# A Two-Helix Binder on the Beta Subunit of Geranylgeranyl Transferase Type-2

The target is the beta subunit of geranylgeranyl transferase type-2, from Bilateria, part of the enzyme that attaches geranylgeranyl lipids to Rab proteins. The sequence used here may be only one domain of it.

Target sequence: MSEYLRMSGIYWGLTVMDLMGQLHRMNKEEILAFIKSCQHECGGMSASIGHDPHLLYTLSAVQILTLYDSIDVIDVDKVVAYVQSLQKEDGSFAGDIWGEIDTRFSFCAVATLALLGKLDAINVEKAIEFVLSCMNFDGGFGCRPGSESHAGQDSWP

The binder is a 75-residue miniprotein made of two helices joined by a very acidic loop.

Starting design: HDSREEETEIIKKFAKLFFVILFLPMVYVLKKVYDDIDDDDDDDDEDKEEKKRRLKRVKKLFVRLQQILFIIFFN

The predicted pose of the binder on its target:
């Protein structure tokens, strides 16, 4: 196994080529086959074959398929179910089944479902409320336990 | 020192502000374009094709906006 594709490398390479009007120079069929191979039974997309699914790569896959007008190569309903399953009661999103919460994953979830036309599958109002609650109107961000390191704890001798 | 941490915190606030000000209106626009297609059962074939072309254009613009936000948000 000397070479294989990676979702993030394809995403940025394709982004540059699309912005230059040169998307036709990339191997569409190879990229679509790669993306199809990255979809797991749960519906989420991984960075490559044999890696765990995550919202970051799920959004990247949907964006690539949108640029190629080829969303039908994956199981869209399963993508929607995967994204829906990651929203918590407070409106936040885990990035994967391991449960790390980050406002970046709220962005990924909303963007993915907006592109698919399936925003009704999640609570968008609570997703927005969570992100806004993490904005520091008083100078800090820590809305969730374990989402930041306490500087004094990390630097003790 | 404090100046590097201060610059990082300013960048994070700026990125979150762009998320709210630029991203959410585009989500709303894209949702409206999808809804317009679903409500067009009485449209003729030319109107339906024009609406589908508009959806494709708006989706690609949304992807390109997201690329900019990814640079700001994830770097």
């Amino acid at each position: 196994m000397s070479e294989y594709l990676r979702m993030s490398g394809i995403y940025w390479g394709l982004t540059v080529m699309d912005l230059m009007g040169q998307l036709h120079r990339m191997n569409k069929e190879e990229i679509l086959a790669f993306i199809k191979s990255c979809q797991h039974e749960c519906g989420g997309m991984s960075a490559s074959i044999g890696h765990d699914p995550h919202l970051l790569y799920t959004l990247s896959a949907v964006q690539i398929l949108t640029l190629y007008d080829s969303i039908d190569v994956i199981d869209v309903d399963k993508v929607v179910a995967y994204v829906q399953s990651l929203q918590k009661e407070d409106g936040s999103f885990a990035g994967d089944i391991w449960g790390e919460i980050d406002t970046r994953f709220s962005f990924c979830a909303v963007a993915t479902l907006a592109l698919l036309g399936k925003l009704d599958a999640i609570n968008v109002e609570k997703a927005i409320e969570f992100v806004l609650s993490c904005m520091n109107f008083d100078g800090g961000f820590g809305c969730r336990p374990g989402s930041e390191s306490h500087a004094g704890q990390d630097s003790w001798p | 020192h404090d100046s590097r941490e201060e610059e990082t915190e300013i960048i994070k606030k700026f990125a979150k502000l762009f998320f709210v000000i630029l991203f959410l209106p585009m989500v709303y626009v894209l949702k409206k374009v999808y809804d317009d297609i679903d409500d067009d059962d009485d449209d003729d074939d030319e109107d339906k094709e024009e609406k589908k072309r508009r959806l494709k254009r708006v989706k690609k613009l949304f992807v390109r906006l997201q690329q900019i936000l990814f640079i700001i948000f994830f770097n």

Every structure and every outcome below comes from a structure prediction model; nothing has been measured in an assay.

In the modelled complex, both binder helices lie against a surface built mainly from target helices. Binder helix 1 sets F19, F23, V27 and L30 along a greasy strip formed by target F107, V110, A111, A114 and L115. At its end, binder Y34 rests on target L115, L116 and G117 and hydrogen-bonds to the backbone of L115. Binder helix 2 brings F62, V63, F70, I71, F73 and F74 to target residues that include L56, W12 and F107. Charged pairs sit among these contacts: binder K56 with target D69, and binder R64 with target D18. Each round below introduces one mutation into the best design so far.

1. The first mutation is L24->I, in binder helix 1. L24 lies against target I128. When L24->I is introduced into the starting design, predicted binding to the target holds steady, so the starting design remains the best so far. I24 still meets I128, although the model no longer shows Q67 touching target Y11. Leucine and isoleucine are equally greasy and the same size, which probably explains the small effect.

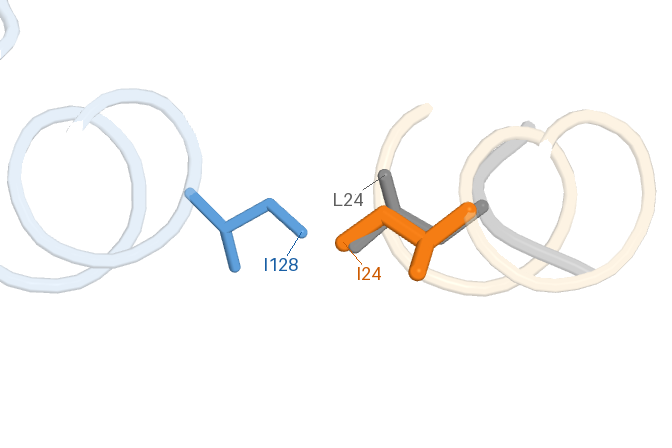
L24->I beside target I128, with the old side chain in gray, the new one in orange and the target in blue. Here and below, any dashes link polar atoms that lie close in one sampled model; the discussion ignores those that don't recur across predictions.

2. Next comes Q67->F, in binder helix 2. Q67 touches target Y11 and T15 and hydrogen-bonds to T15. Under the Q67->F variant, the interaction with the target is predicted to be unaffected, and the starting design is kept. F67 spreads over Y11, W12, T15, V16 and L19, but the hydrogen bond is gone and the neighbouring I71 loses its contact with W12. The extra greasy contact may simply pay for those losses.

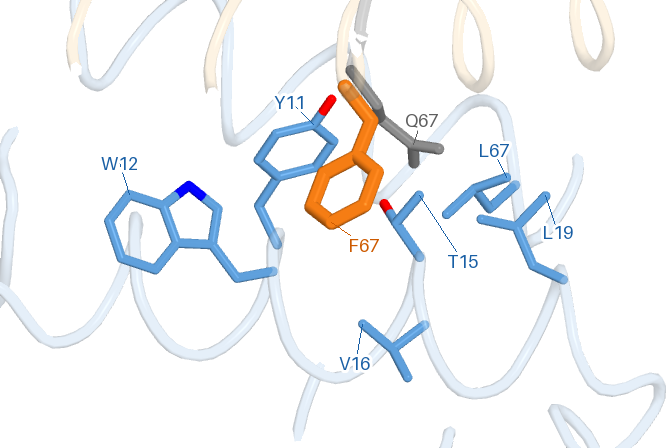
Q67->F among target residues Y11, W12, T15, V16, L19 and L67.

3. The mutation is F74->Y, near the end of binder helix 2, where F74 touches target L56 and R104. Flag on F74->Y: a possible no-op for predicted affinity. The starting design stays the best so far. Y74 keeps R104 but no longer reaches L56. The two side chains share an aromatic ring and differ by one hydroxyl, so a small effect is plausible.

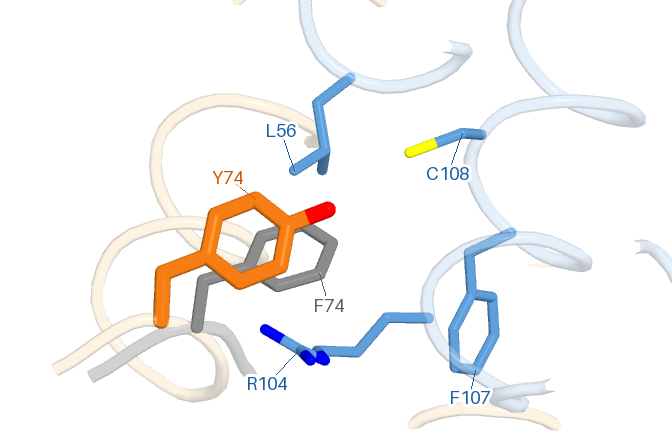
F74->Y near target L56, R104, F107 and C108.

4. Here Y34->R changes the residue at the end of binder helix 1 that covers target L115, L116 and G117 and hydrogen-bonds to the backbone of L115. When Y34->R is introduced into the best design so far, predicted binding to the target declines, and the mutation is dropped. R34 hydrogen-bonds to the backbone of A114 and L115 and touches G117, but its packing against L115 and L116 is lost. Elsewhere, K16 loses F141, V27 loses V110 and K31 loses L119. Since hydrogen bonding survives, the missing aromatic ring is the likelier cause.

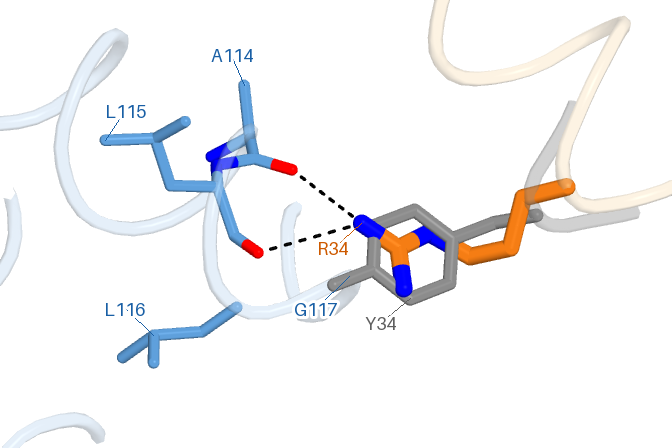
Y34->R against target A114, L115, L116 and G117.

5. The same tyrosine, with the same contacts to target L115, L116 and G117, becomes aspartate: Y34->D. Under this variant, the interaction with the target is predicted to be strongly disfavoured, and the starting design is retained. D34 makes only marginal contact with A114 and G117. The hydrogen bond disappears, L30 loses L115, and K59 loses T66. Aspartate is short and negatively charged, so it probably cannot replace either the ring or the hydrogen bond.

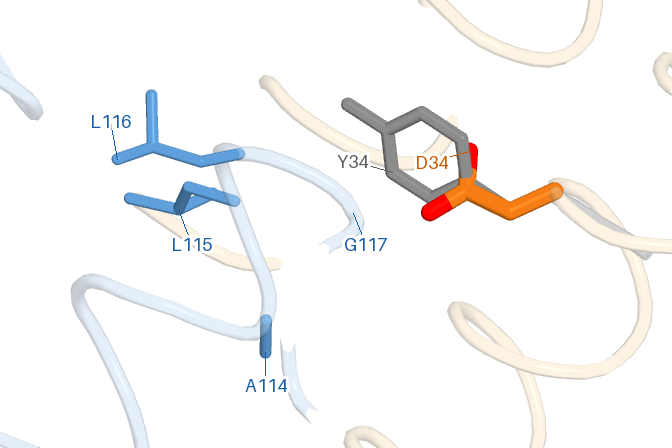
Y34->D against target A114, L115, L116 and G117.

6. The third mutation at this position is Y34->Q, which again replaces the ring over target L115, L116 and G117 and its hydrogen bond to the L115 backbone. Flag on Y34->Q: a possible loss of predicted affinity. The starting design carries on. Q34 touches only G117 and makes no modelled hydrogen bond, while K16 loses F141 and K59 loses T66. Glutamine is polar and uncharged, so charge alone is unlikely to explain the declines seen at this position; the lost ring fits all three.

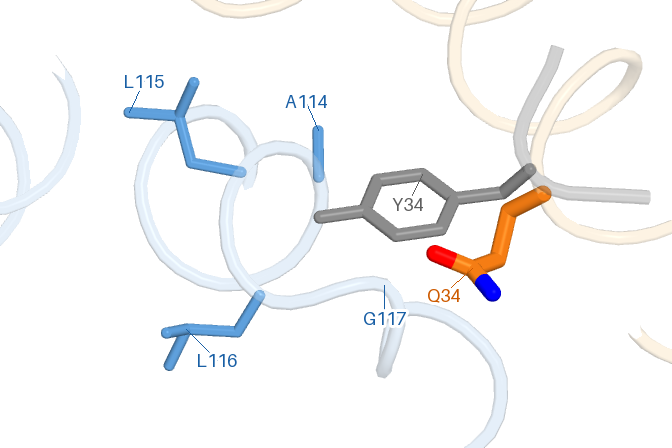
Y34->Q against target A114, L115, L116 and G117.

7. Back in binder helix 2, the mutation is Q67->M. Q67 touches target Y11 and T15, with a hydrogen bond to T15. When Q67->M is introduced into the best design so far, predicted binding holds steady, and nothing is carried forward. M67 still meets Y11 and T15 and adds target L67, but gives up the hydrogen bond. As with phenylalanine here, greasy contact seems to offset the lost polar one.

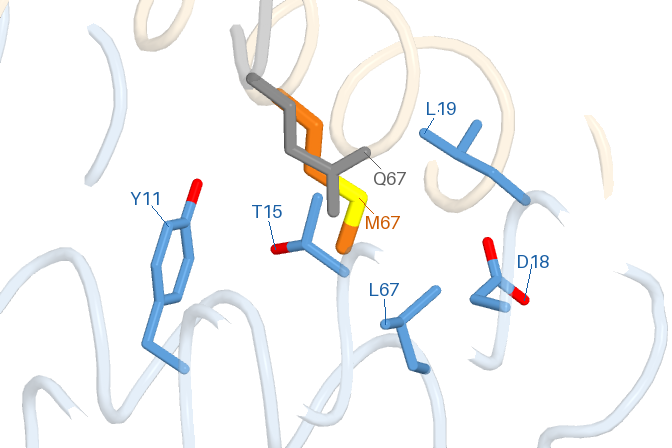
Q67->M among target residues Y11, T15, D18, L19 and L67.

8. One residue earlier, the mutation is Q66->V. Q66 hydrogen-bonds to target Q63 and lies against target F107. Under the Q66->V variant, the interaction with the target is predicted to be favoured, and this becomes the best design so far. V66 touches L59, Q63 and F107, and F70 gains L56, although K16 loses F141 and K60 loses target L67. A likely reason is that a compact, greasy side chain suits the neighbourhood of L59 and F107 better than a polar amide, even at the cost of a hydrogen bond.

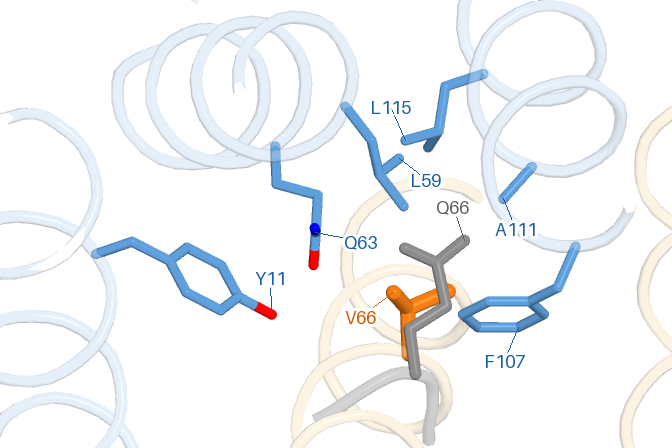
Q66->V among target residues Y11, L59, Q63, F107, A111 and L115.

9. With V66 in place, the mutation is V20->I, in binder helix 1. V20 grazes target L132 at most. Flag on V20->I: a possible no-op for predicted affinity. The design with V66 remains the best so far. I20 makes the same marginal contact with L132. One extra carbon on an already greasy side chain appears to find nothing new to touch.

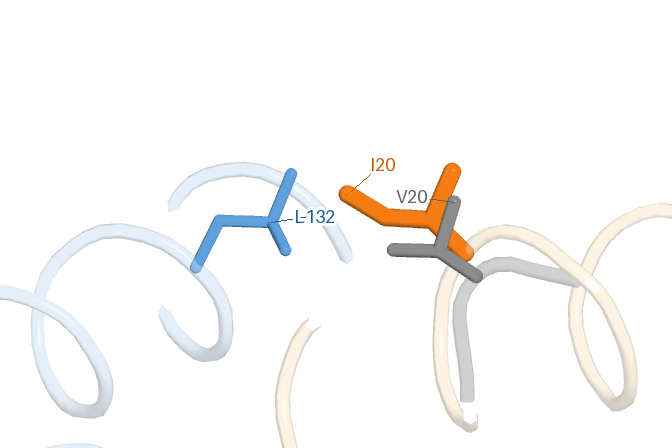
V20->I near target L132.

10. The mutation is F70->M, in binder helix 2. In the best design so far, F70 touches target Y11, W12, L56 and L59. When F70->M is introduced, predicted binding to the target improves, and the best design so far now carries both V66 and M70. M70 keeps Y11, W12 and L56, and exchanges L59 for F107. Methionine is greasy but slimmer and more flexible than phenylalanine, so it may fit better among these side chains; the contact list, similar in length, does not settle the matter.

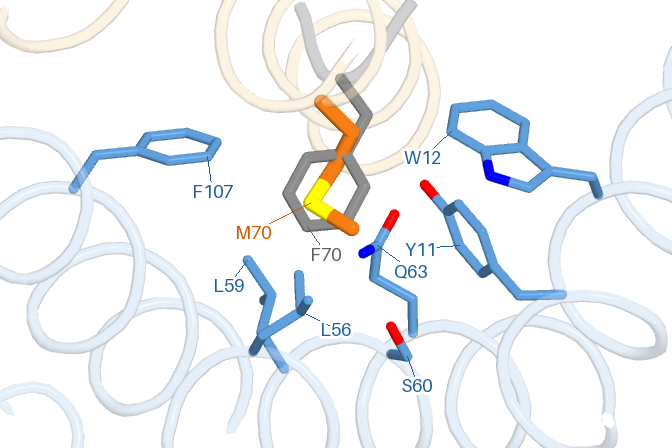
F70->M among target residues Y11, W12, L56, L59, S60, Q63 and F107.

11. Now K60->R, also in binder helix 2. K60 has only a slight contact with target L67. Under the K60->R variant, the interaction with the target is predicted to be unaffected, and lysine stays. R60 forms a salt bridge with target D18 and rests against L67. Binder R64 already pairs with D18 in the starting design, so a second positive charge there may add little.

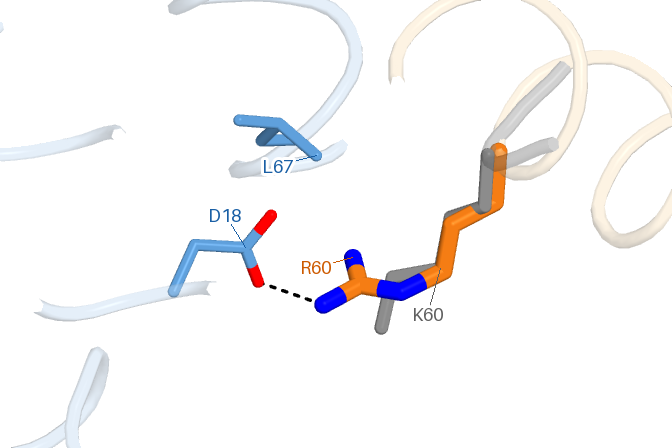
K60->R near target D18 and L67.

12. The mutation is K13->I, in binder helix 1, where K13 has no steady contact with the target. Flag on K13->I: a possible no-op for predicted affinity. The best design so far is unchanged. I13 has no steady contact either. A side chain that does not meet the target has little direct means of altering binding, whether it is charged or greasy.

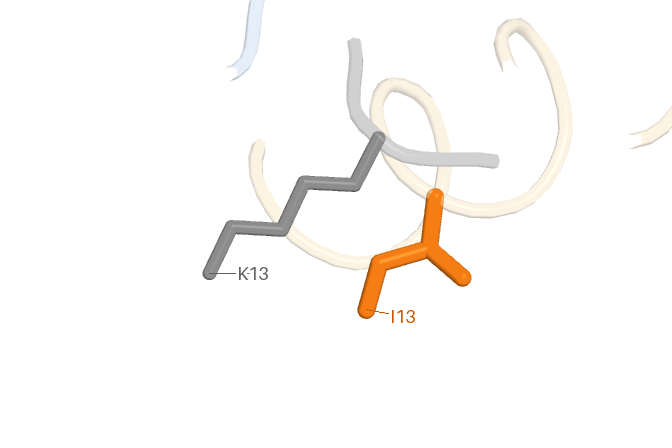
K13->I, with the old binder laid onto the new pose and no target residue close enough to be drawn.

13. L24->I returns, this time in the design with V66 and M70. L24 again lies against target I128. When the mutation is introduced into this background, predicted binding holds steady, and leucine is kept. I24 touches I128 and L132; Y28 gains I128 and K56 gains packing against D69, while V63 loses Q63. The swap between two greasy side chains of equal size again seems to be tolerated.

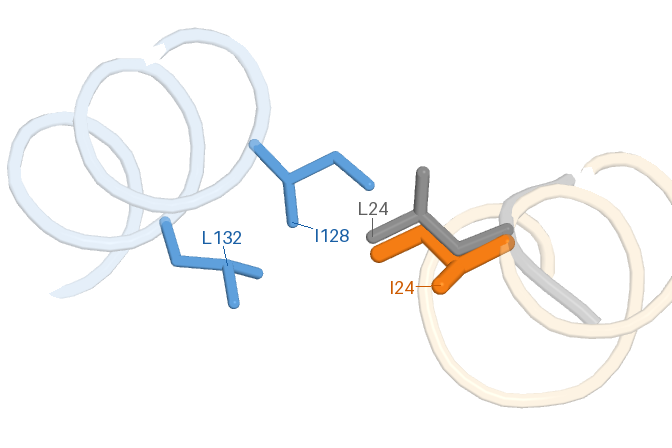
L24->I near target I128 and L132.

14. V20->M follows, at a position that now touches target M135. Under the V20->M variant, the interaction with the target is predicted to be unaffected, and valine stays in the best design so far. M20 leaves M135 and meets L132 instead. One greasy contact replaces another, which may be why little changes.

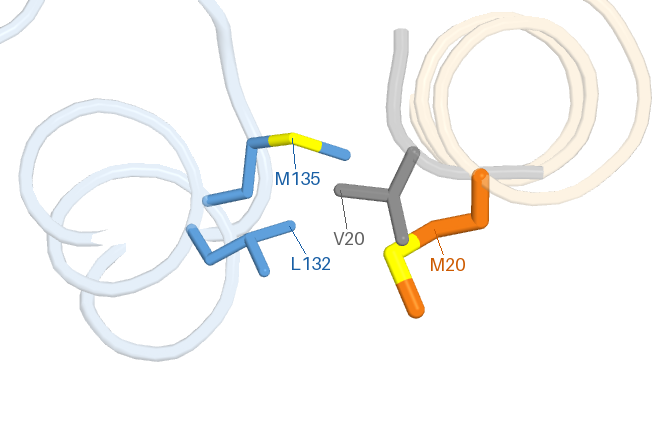
V20->M near target L132 and M135.

15. The mutation is K59->Y, in binder helix 2. K59 lies against target T66, and in the starting design it also hydrogen-bonds to the backbone of L115. Flag on K59->Y: a possible large loss of predicted affinity. The lysine is retained. The model cannot place this variant on the target with confidence, so there are no dependable new contacts to read. Tyrosine removes a positive charge and adds a bulky ring, but the contacts cannot show which matters.

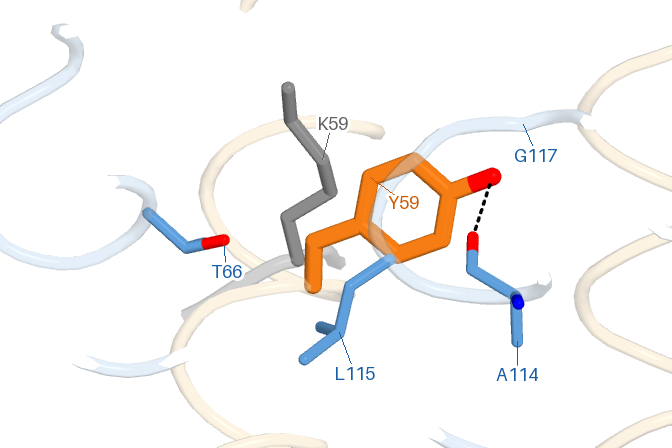
K59->Y near target T66, A114, L115 and G117.

16. In binder helix 1, the mutation is K31->L. K31 lies along target L119 and forms a salt bridge with target D120. When K31->L is introduced into the best design so far, predicted binding to the target declines, and the lysine stays. L31 still touches L119 but cannot pair with D120. L30 loses L115, and Y34 loses both L115 and L116. Losing the charge pair is a likely contributor, together with the weakened contacts around Y34.

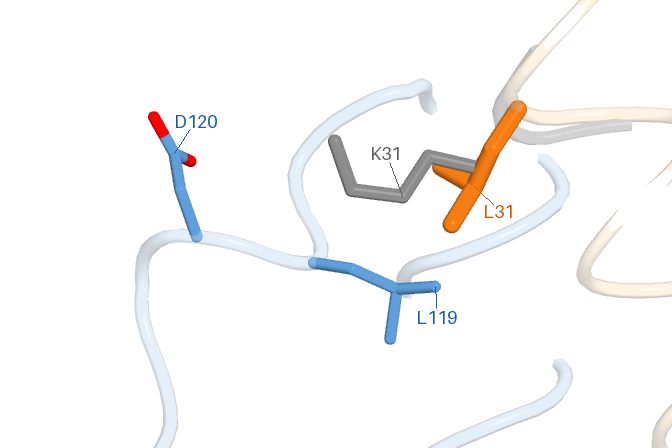
K31->L near target L119 and D120.

17. The mutation is R64->K, in binder helix 2. R64 forms a salt bridge with target D18 and lies against L19. Under the R64->K variant, the interaction with the target is predicted to be unaffected, so arginine is kept. K64 preserves the salt bridge but loses the contact with L19. The positive charge common to both residues is probably what counts most here.

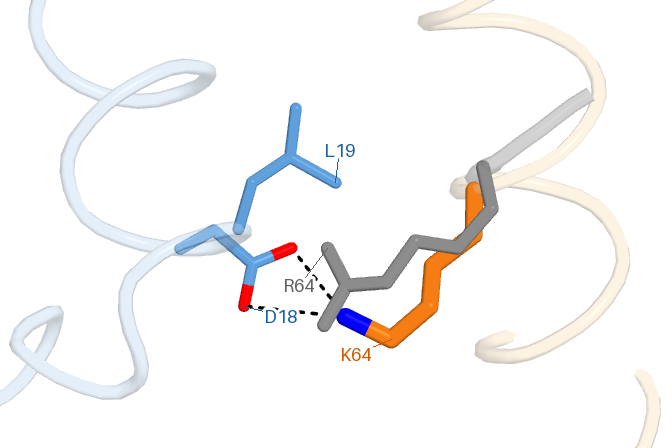
R64->K near target D18 and L19.

The overall best is therefore the starting design with Q66->V + F70->M, and its predicted binding is far better than that of the start.

Final design: HDSREEETEIIKKFAKLFFVILFLPMVYVLKKVYDDIDDDDDDDDEDKEEKKRRLKRVKKLFVRLVQILMIIFFN

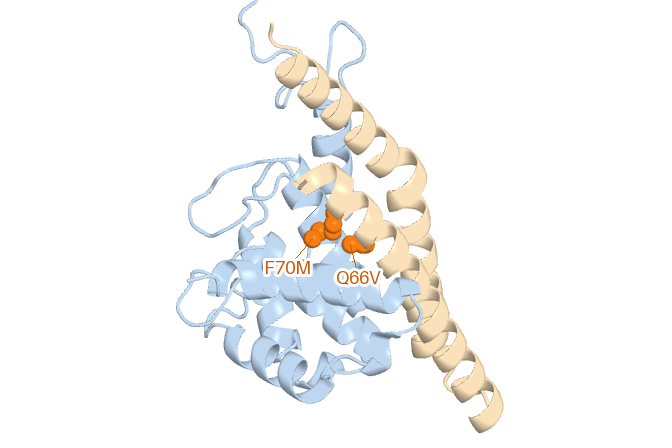
The whole final complex, with the target in pale blue, the binder in pale orange and the side chains that differ from the start as orange spheres.

**What this target wants from a binder**

The predictions favour a greasy core edged with well-placed positive charges. In the final model, binder F19, F23, V27, L30 and F62 cover the target strip from F107 to L115, which calls for apolar side chains, though none of these five was varied.

Position 34 is the most thoroughly tested. The predictions favour tyrosine, whose ring covers L115, L116 and G117 while its side chain hydrogen-bonds to the L115 backbone. Arginine, glutamine and especially aspartate all fare worse, and arginine's result suggests that hydrogen bonding alone is not enough. No other aromatic residue was tried.

At position 66, near L59 and F107, compact and greasy valine is favoured over glutamine. At position 70, among Y11, W12, L56 and F107, methionine is favoured over phenylalanine, so a larger aromatic ring is not automatically better.

Positive charge is worth keeping where it meets target acids. Lysine at 31 pairs with D120, and leucine there is predicted to be worse. At 64, lysine and arginine both pair with D18 and do equally well. Adding another partner for D18 from position 60 brings no predicted gain. Lysine at 59 should also stay rather than become tyrosine, although the reason is unclear.

Other positions are forgiving within the changes tried: leucine or isoleucine at 24; valine, isoleucine or methionine at 20; glutamine, phenylalanine or methionine at 67; phenylalanine or tyrosine at 74. Position 13 makes no steady contact, so changes there offer little direct leverage.

What the predictions advise against is losing the ring at 34, placing a negative charge there, giving up the lysine at 31 for a greasy residue, and putting tyrosine at 59.